Client: The target is the energy transducer TonB from Telluribacter: MKRQLMLLLALAGLWTMAGTPAAYAQSEEKIYTEVDKSPEFPGGVRAMYEYLARNIQYPTMAARNKVQGKVMTTFVVGEDGTIRDITVKSGVNKEVDQEAVRVIKRMPKWVPGELQGQRVAVQYNLPINFQVE

The starting design is a 72-residue minibinder: DEIEEAFELMLKIYSEIQEIEEAGDTEEAEEFFEGYEALLALWRKGPDDEAFMRKLRFYREEVLAYRRRREQ

Structure prediction before any mutation:
Amino acid sequence: MKRQLMLLLALAGLWTMAGTPAAYAQSEEKIYTEVDKSPEFPGGVRAMYEYLARNIQYPTMAARNKVQGKVMTTFVVGEDGTIRDITVKSGVNKEVDQEAVRVIKRMPKWVPGELQGQRVAVQYNLPINFQVE
Amino acid sequence: DEIEEAFELMLKIYSEIQEIEEAGDTEEAEEFFEGYEALLALWRKGPDDEAFMRKLRFYREEVLAYRRRREQ
């Protein structure tokens, strides 16, 4: 009975010391723009444009109304190759911009970027030119 | 560079086929979309980009020729 009580107190002491490093690590996120190896769509740039050509569905009203132009998208390729934080820096209209975001969101995992041999989160800029004429 | 140009032309062809579909020629549009998919499959196999661009331009002219005949 007395020895079990001492073991419980020792475990409680370890628990309180573990909290600080996790809180500090969660407050810092580094997203890089210059790296040793850029993140890459699986199969390379050609495979990326083939994916876009296969998966972009030109919005019907936009095509009918000859709405065209370049959607400047930006997103983060995470350390695990997942895509997040998709934003439109410069758009065309709501329908076209939403289509650009939709196809990027559905992309397979990318090959992550690397800095000094470490996989890192990288901001990627992708212009998509919607062309009808 | 040339890859981006091919992509932009593919989107243009797609939109031109969509106009055939919206005009009510759904069977003809489906046939053109099948040819579009065949071009994507060819592109994946990796012909040089200039040869691929020539095939794209030829295909586009077939799409546009159909549209001109329909509009007359």

Where do they meet?

Consultant: The binder's first two helices cover a TonB helix bearing Arg46, Tyr49, Glu50, Ala53 and Arg54. The first also reaches target residues Ile56 to Arg64 and Ile128 to Glu133. All structures and binding effects here are computed estimates, untested by experiment.

Client: What does the binder swap Glu22→Asn/Tyr36→Gln do?

Consultant: It is strongly disfavored by the calculation, with no reliable placement on TonB. Glu22 forms a salt bridge with target Arg64, and Tyr36 hydrogen-bonds to the backbone of target Ala53. Shorter, neutral replacements may sacrifice both links.

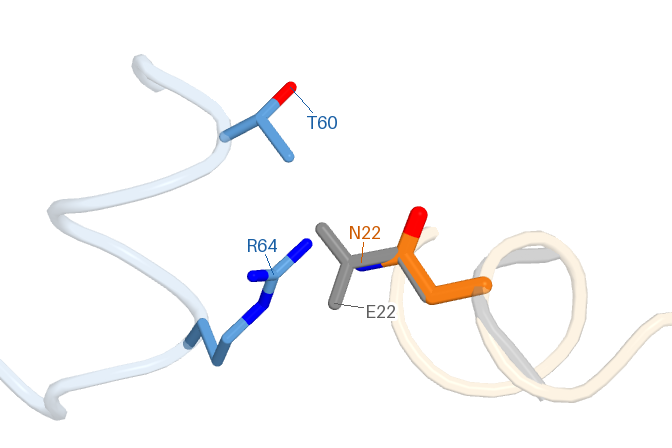
Glu22→Asn is overlaid on the earlier pose near target Thr60 and Arg64, with the old side chain gray, the new orange and the target blue. Only one of the repeated predictions is pictured each time, with dashes for its possible hydrogen bonds; a bond that most other predictions lack is treated as absent in the text.

Client: And Ser15→Ala/Gln18→Asp/Glu19→Tyr, along the first helix?

Consultant: This candidate underperforms badly in silico, and its pose is also uncertain. Originally Ser15 touches target Tyr58, Gln18 bonds to that residue's backbone, and Glu19 pairs with target Lys66. Aspartate may be too short for the backbone bond, but no swap is isolated.

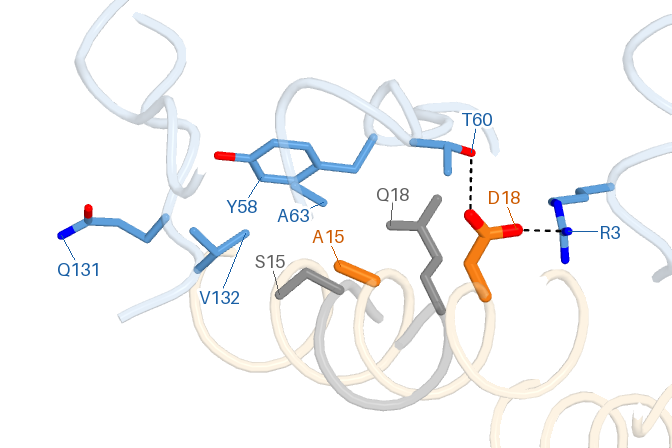
Ser15→Ala and Gln18→Asp are shown near target Tyr58, Thr60 and Ala63.

Client: What about Glu19→Met alone?

Consultant: It is predicted to be helpful and joins the parent sequence, the best design so far. The salt bridge to target Lys66 gives way to contact with target Ala63 and Arg64. Nonpolar packing may be worth more here than an exposed charge pair.

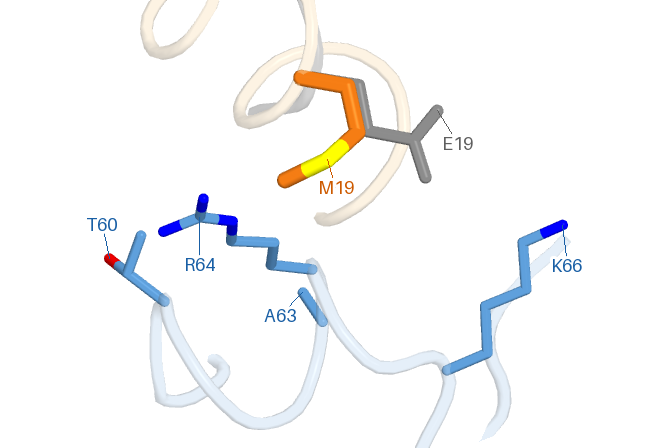
Glu19→Met is shown with target Ala63, Arg64 and Lys66.

Client: How does Ala6→Asn fare?

Consultant: It is inferior by the score. Neither residue keeps contact with TonB, so the interface offers no explanation. Asparagine suits helices less than alanine does, which may matter.

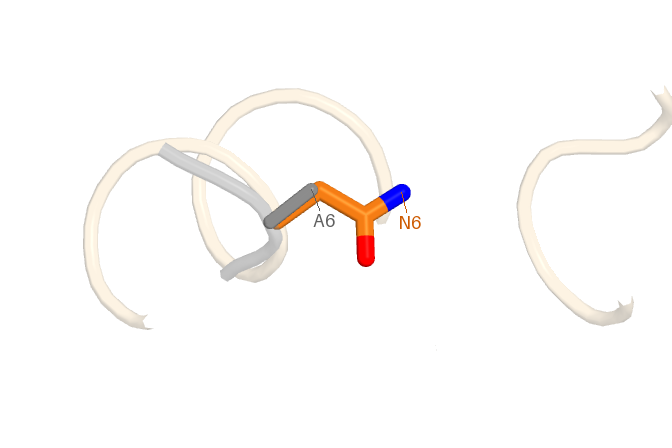
Ala6→Asn is shown with no target residue close enough to draw.

Client: What comes of Tyr14→Asn/Ser15→Thr/Gln18→Arg?

Consultant: The trio outperforms in silico and enters the parent sequence. Asn14 gives up the tyrosine's contacts with target Gln57 and Tyr58, while Thr15 stays against Tyr58. Arg18 keeps the backbone bond there and lies along Gln57, perhaps taking over the tyrosine's role. Binder Glu22 also gains a hydrogen bond to target Thr60. The credit belongs to the set.

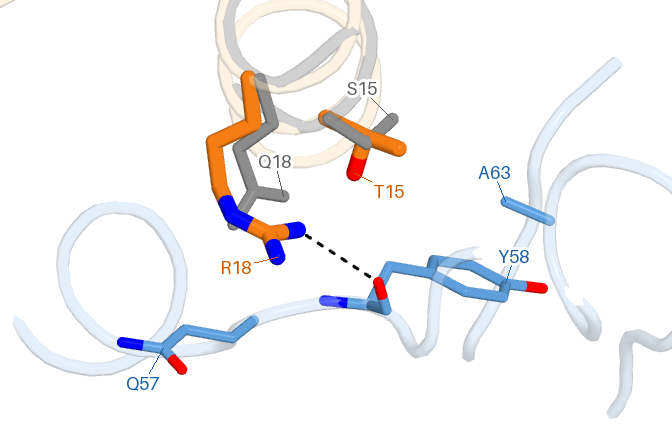
Gln18→Arg and Ser15→Thr are shown near target Gln57 and Tyr58, with the old binder overlaid on the new pose.

Client: And Met10→Val/Leu40→Gln?

Consultant: These are predicted to be very harmful. Val10 still touches target Ala53. Gln40 adds a hydrogen bond to target Arg54 but loses leucine's contact with target Glu50. Thinner nonpolar cover over this helix could outweigh the new bond.

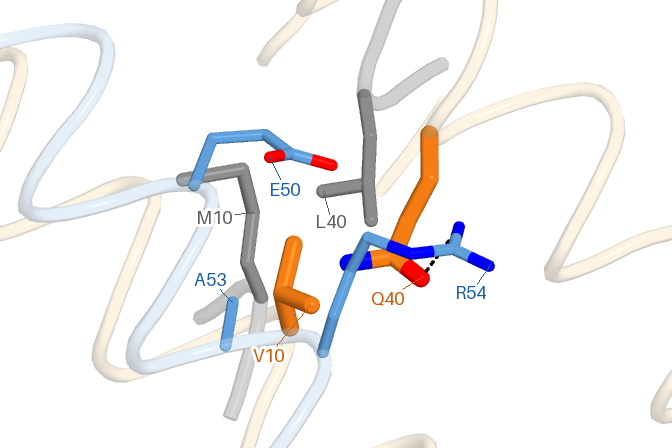
Leu40→Gln and Met10→Val are shown with target Glu50, Ala53 and Arg54.

Client: What happens with Glu8→Gln/Trp43→Gln?

Consultant: The calculation disfavors it heavily. Gln8 still bonds to target Asn129, now through the backbone. Trp43 rests against target Arg46 and Glu50, whereas Gln43 only grazes Glu50, and binder Tyr36 loses its backbone bond. The missing ring is a plausible cause.

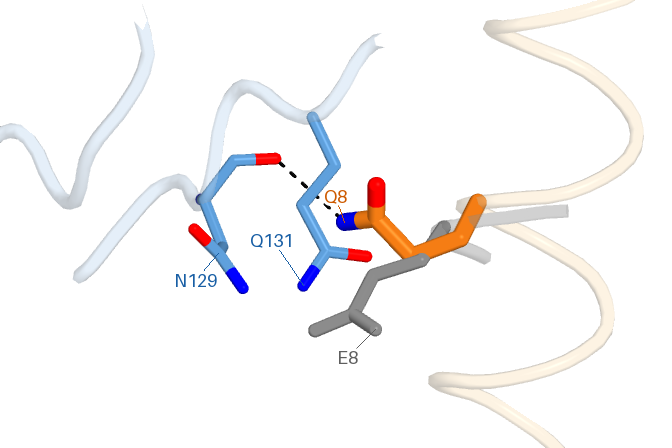
Glu8→Gln is shown with target Asn129 and Gln131.

Client: How about Arg18→Lys?

Consultant: It underperforms in silico. Lysine keeps the charge but holds neither target Gln57 nor the Tyr58 backbone. Arginine's flat, hydrogen-bonding tip therefore seems more important than its charge.

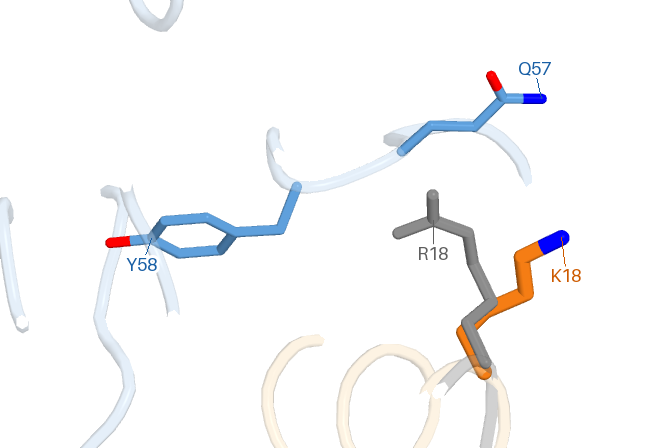
Arg18→Lys is shown with target Gln57 and Tyr58.

Client: And Arg60→Lys, in the binder's third helix?

Consultant: The score is about level, so the parent sequence stays. Arginine only brushes target Glu133, while lysine forms a salt bridge with it. Water may compete well for such a peripheral pair.

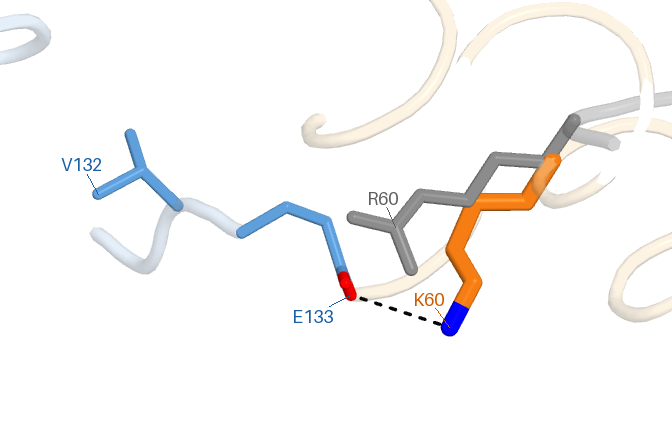
Arg60→Lys is shown with target Val132 and Glu133.

Client: What does Arg18→Phe/Glu22→Leu give?

Consultant: A far inferior candidate by the score. Phe18 cannot bond to the target's Tyr58 backbone, and Leu22 touches target Thr60 without glutamate's hydrogen bond. Binder Phe7 also loses target Ile56 and Ile128. This stretch appears to need polar partners.

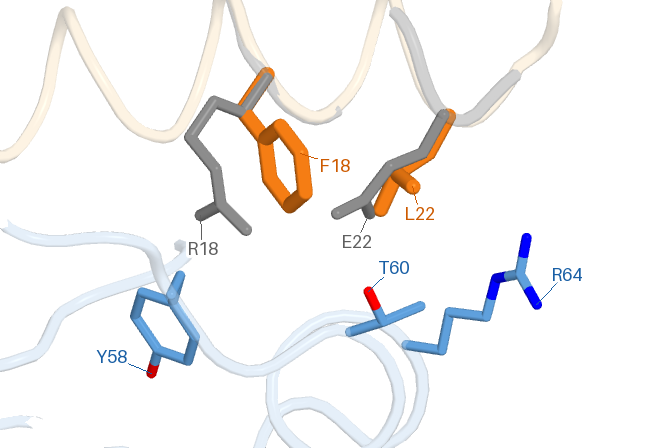
Glu22→Leu and Arg18→Phe are shown near target Tyr58, Thr60 and Arg64, with the old binder overlaid on the new pose.

Client: And Glu8→Arg/Leu11→Ala/Trp43→Phe?

Consultant: Together they are predicted to be harmless but no better, and are not kept. Arg8 moves its hydrogen bond from target Asn129 to Gln131, and Ala11 loses target Ile56. Phe43 retains target Arg46 and Glu50 and adds Tyr49. Gains and losses may cancel.

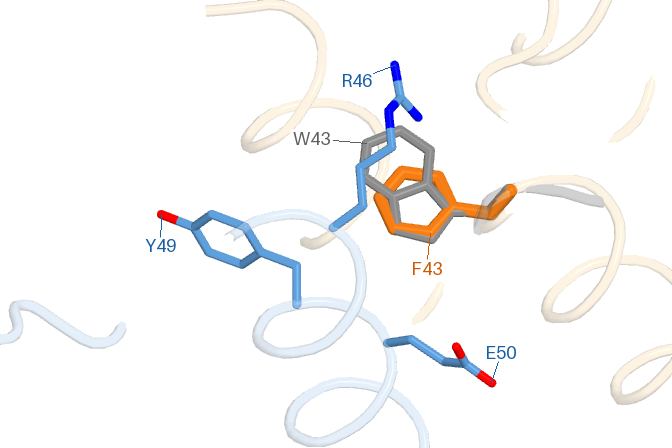
Trp43→Phe is shown with target Arg46, Tyr49 and Glu50.

Client: What about Leu11→Met/Trp43→Asn?

Consultant: That pair underperforms by a wide margin in silico. Met11 extends beyond target Ile56 to Tyr58 and Phe130, but Asn43 loses target Arg46 and scarcely meets Glu50. Binder Arg44 also loses its salt bridge to Glu50. Again, a small polar residue at 43 seems poorly suited.

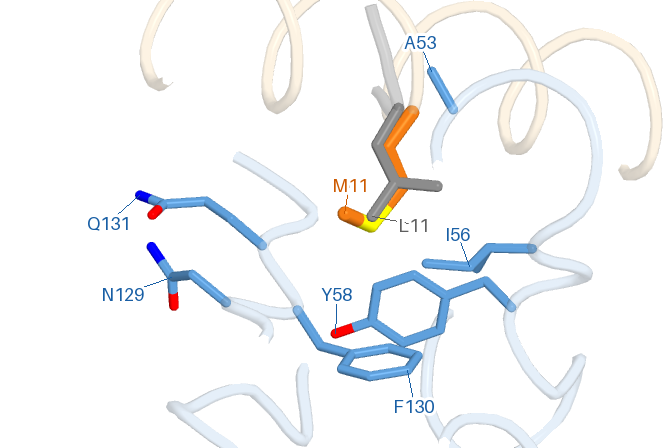
Leu11→Met is shown with target Ile56, Tyr58 and Phe130.

Client: How does Phe7→Met/Lys12→Trp/Trp43→His do?

Consultant: It is sharply disfavored by the calculation and yields no trustworthy pose. In the parent sequence, Phe7 nestles among target Tyr49, Leu52, Ala53, Ile56 and Ile128, Lys12 touches target Gln131, and Trp43 covers target Arg46 and Glu50. Disturbing both aromatic anchors may be too much.

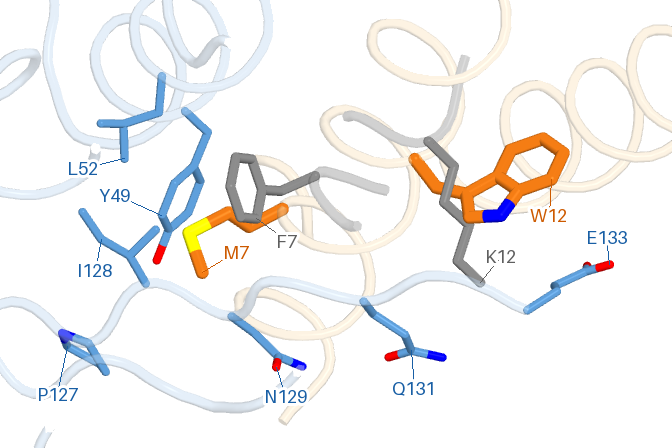
Phe7→Met and Lys12→Trp are shown near target Tyr49, Leu52, Ile128 and Gln131.

Client: And Phe7→Met by itself?

Consultant: Even alone it is predicted to be very harmful. Methionine keeps target Tyr49 and Leu52 but loses Ala53, Ile56 and Ile128, and the binder's second helix sheds contacts too. A flexible chain apparently cannot fill this hydrophobic pocket as the ring does.

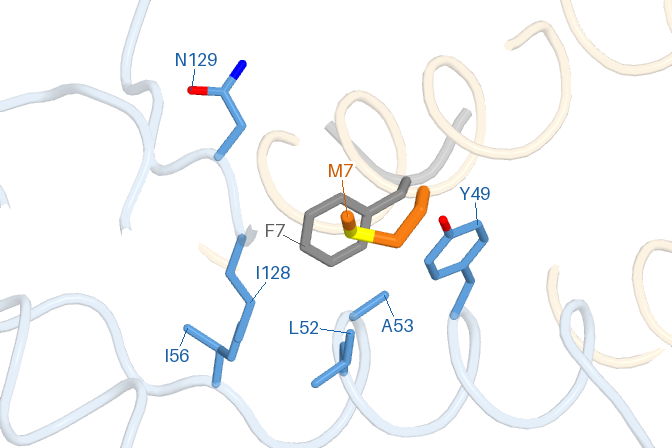
Phe7→Met is shown with target Tyr49, Leu52, Ala53, Ile56 and Ile128.

Client: What of Glu4→Thr/Trp43→Phe?

Consultant: The calculation favors it, and both swaps join the parent sequence. Thr4 settles against target Tyr49, which glutamate only skims. Phe43 also meets Tyr49 while keeping target Arg46 and Glu50. Closer packing around that tyrosine may explain the gain, though neither swap appears alone.

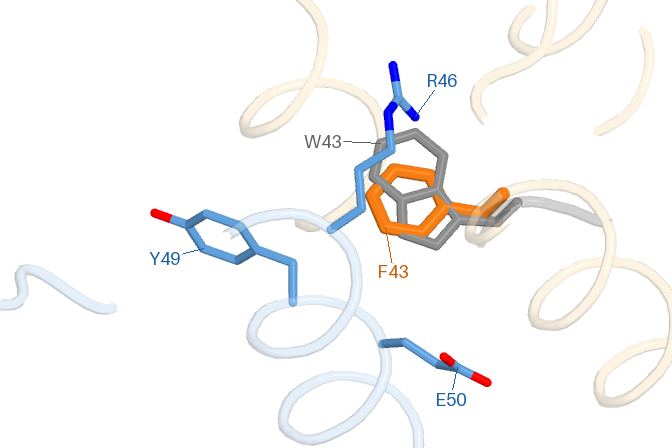
Trp43→Phe is shown beside target Arg46, Tyr49 and Glu50.

Client: And Glu16→Gln/Glu21→Ala?

Consultant: In silico it roughly ties, leaving the parent sequence unchanged. Neither glutamate has lasting contact with TonB. Gln16 now touches target Glu133, to no evident benefit, and Ala21 stays off the interface.

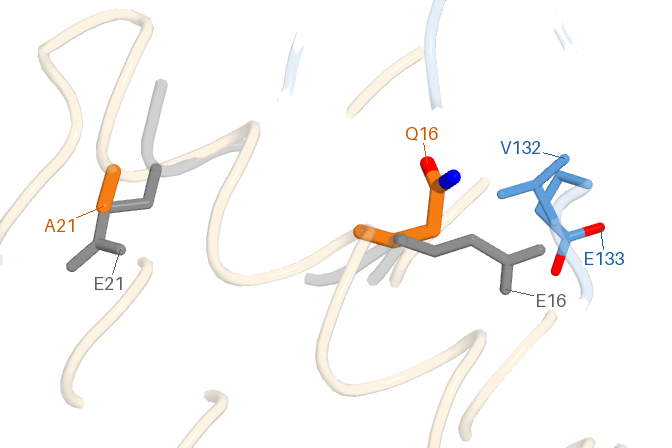
Glu16→Gln and Glu21→Ala are shown with target Val132 and Glu133.

Client: What does Phe7→Leu do?

Consultant: It is inferior by the score. Leucine holds target Tyr49, Leu52 and Ala53 but falls short of Ile56 and Ile128. As with methionine, hydrophobicity seems insufficient without the ring's reach.

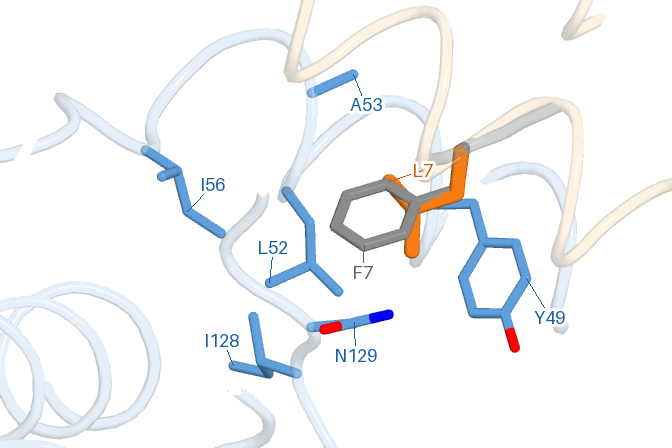
Phe7→Leu is shown with target Tyr49, Leu52, Ala53, Ile56 and Ile128.

Client: Which design comes out best?

Consultant: The one carrying Glu4→Thr/Tyr14→Asn/Ser15→Thr/Gln18→Arg/Glu19→Met/Trp43→Phe, which is far superior to the start by the score and has a confidently modeled interface: DEITEAFELMLKINTEIRMIEEAGDTEEAEEFFEGYEALLALFRKGPDDEAFMRKLRFYREEVLAYRRRREQ

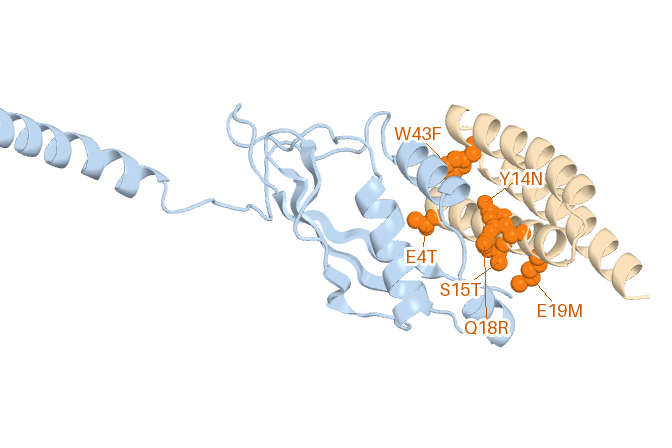
The final complex shows the target in pale blue, the binder in pale orange and the changed side chains as orange spheres.

Client: So what does this target want from a binder?

Consultant: The predictions favor two aromatic anchors: Phe7 in the pocket between target Tyr49, Ile56 and Ile128, and phenylalanine or tryptophan at 43 over target Arg46 and Glu50. They favor polar partners farther along, with Arg18 at the target's Tyr58 backbone and Glu22 at target Thr60 and Arg64. Methionine is preferred to glutamate at 19, although its contacts do not persist in the final model. Binder Met10, Tyr36 and Leu40 look worth keeping, on evidence from combined swaps only.

The predictions argue against methionine or leucine at 7, small polar residues at 43, lysine at 18, asparagine at 6, and making both 18 and 22 hydrophobic. Extra contacts with target Glu133 bring no computed gain.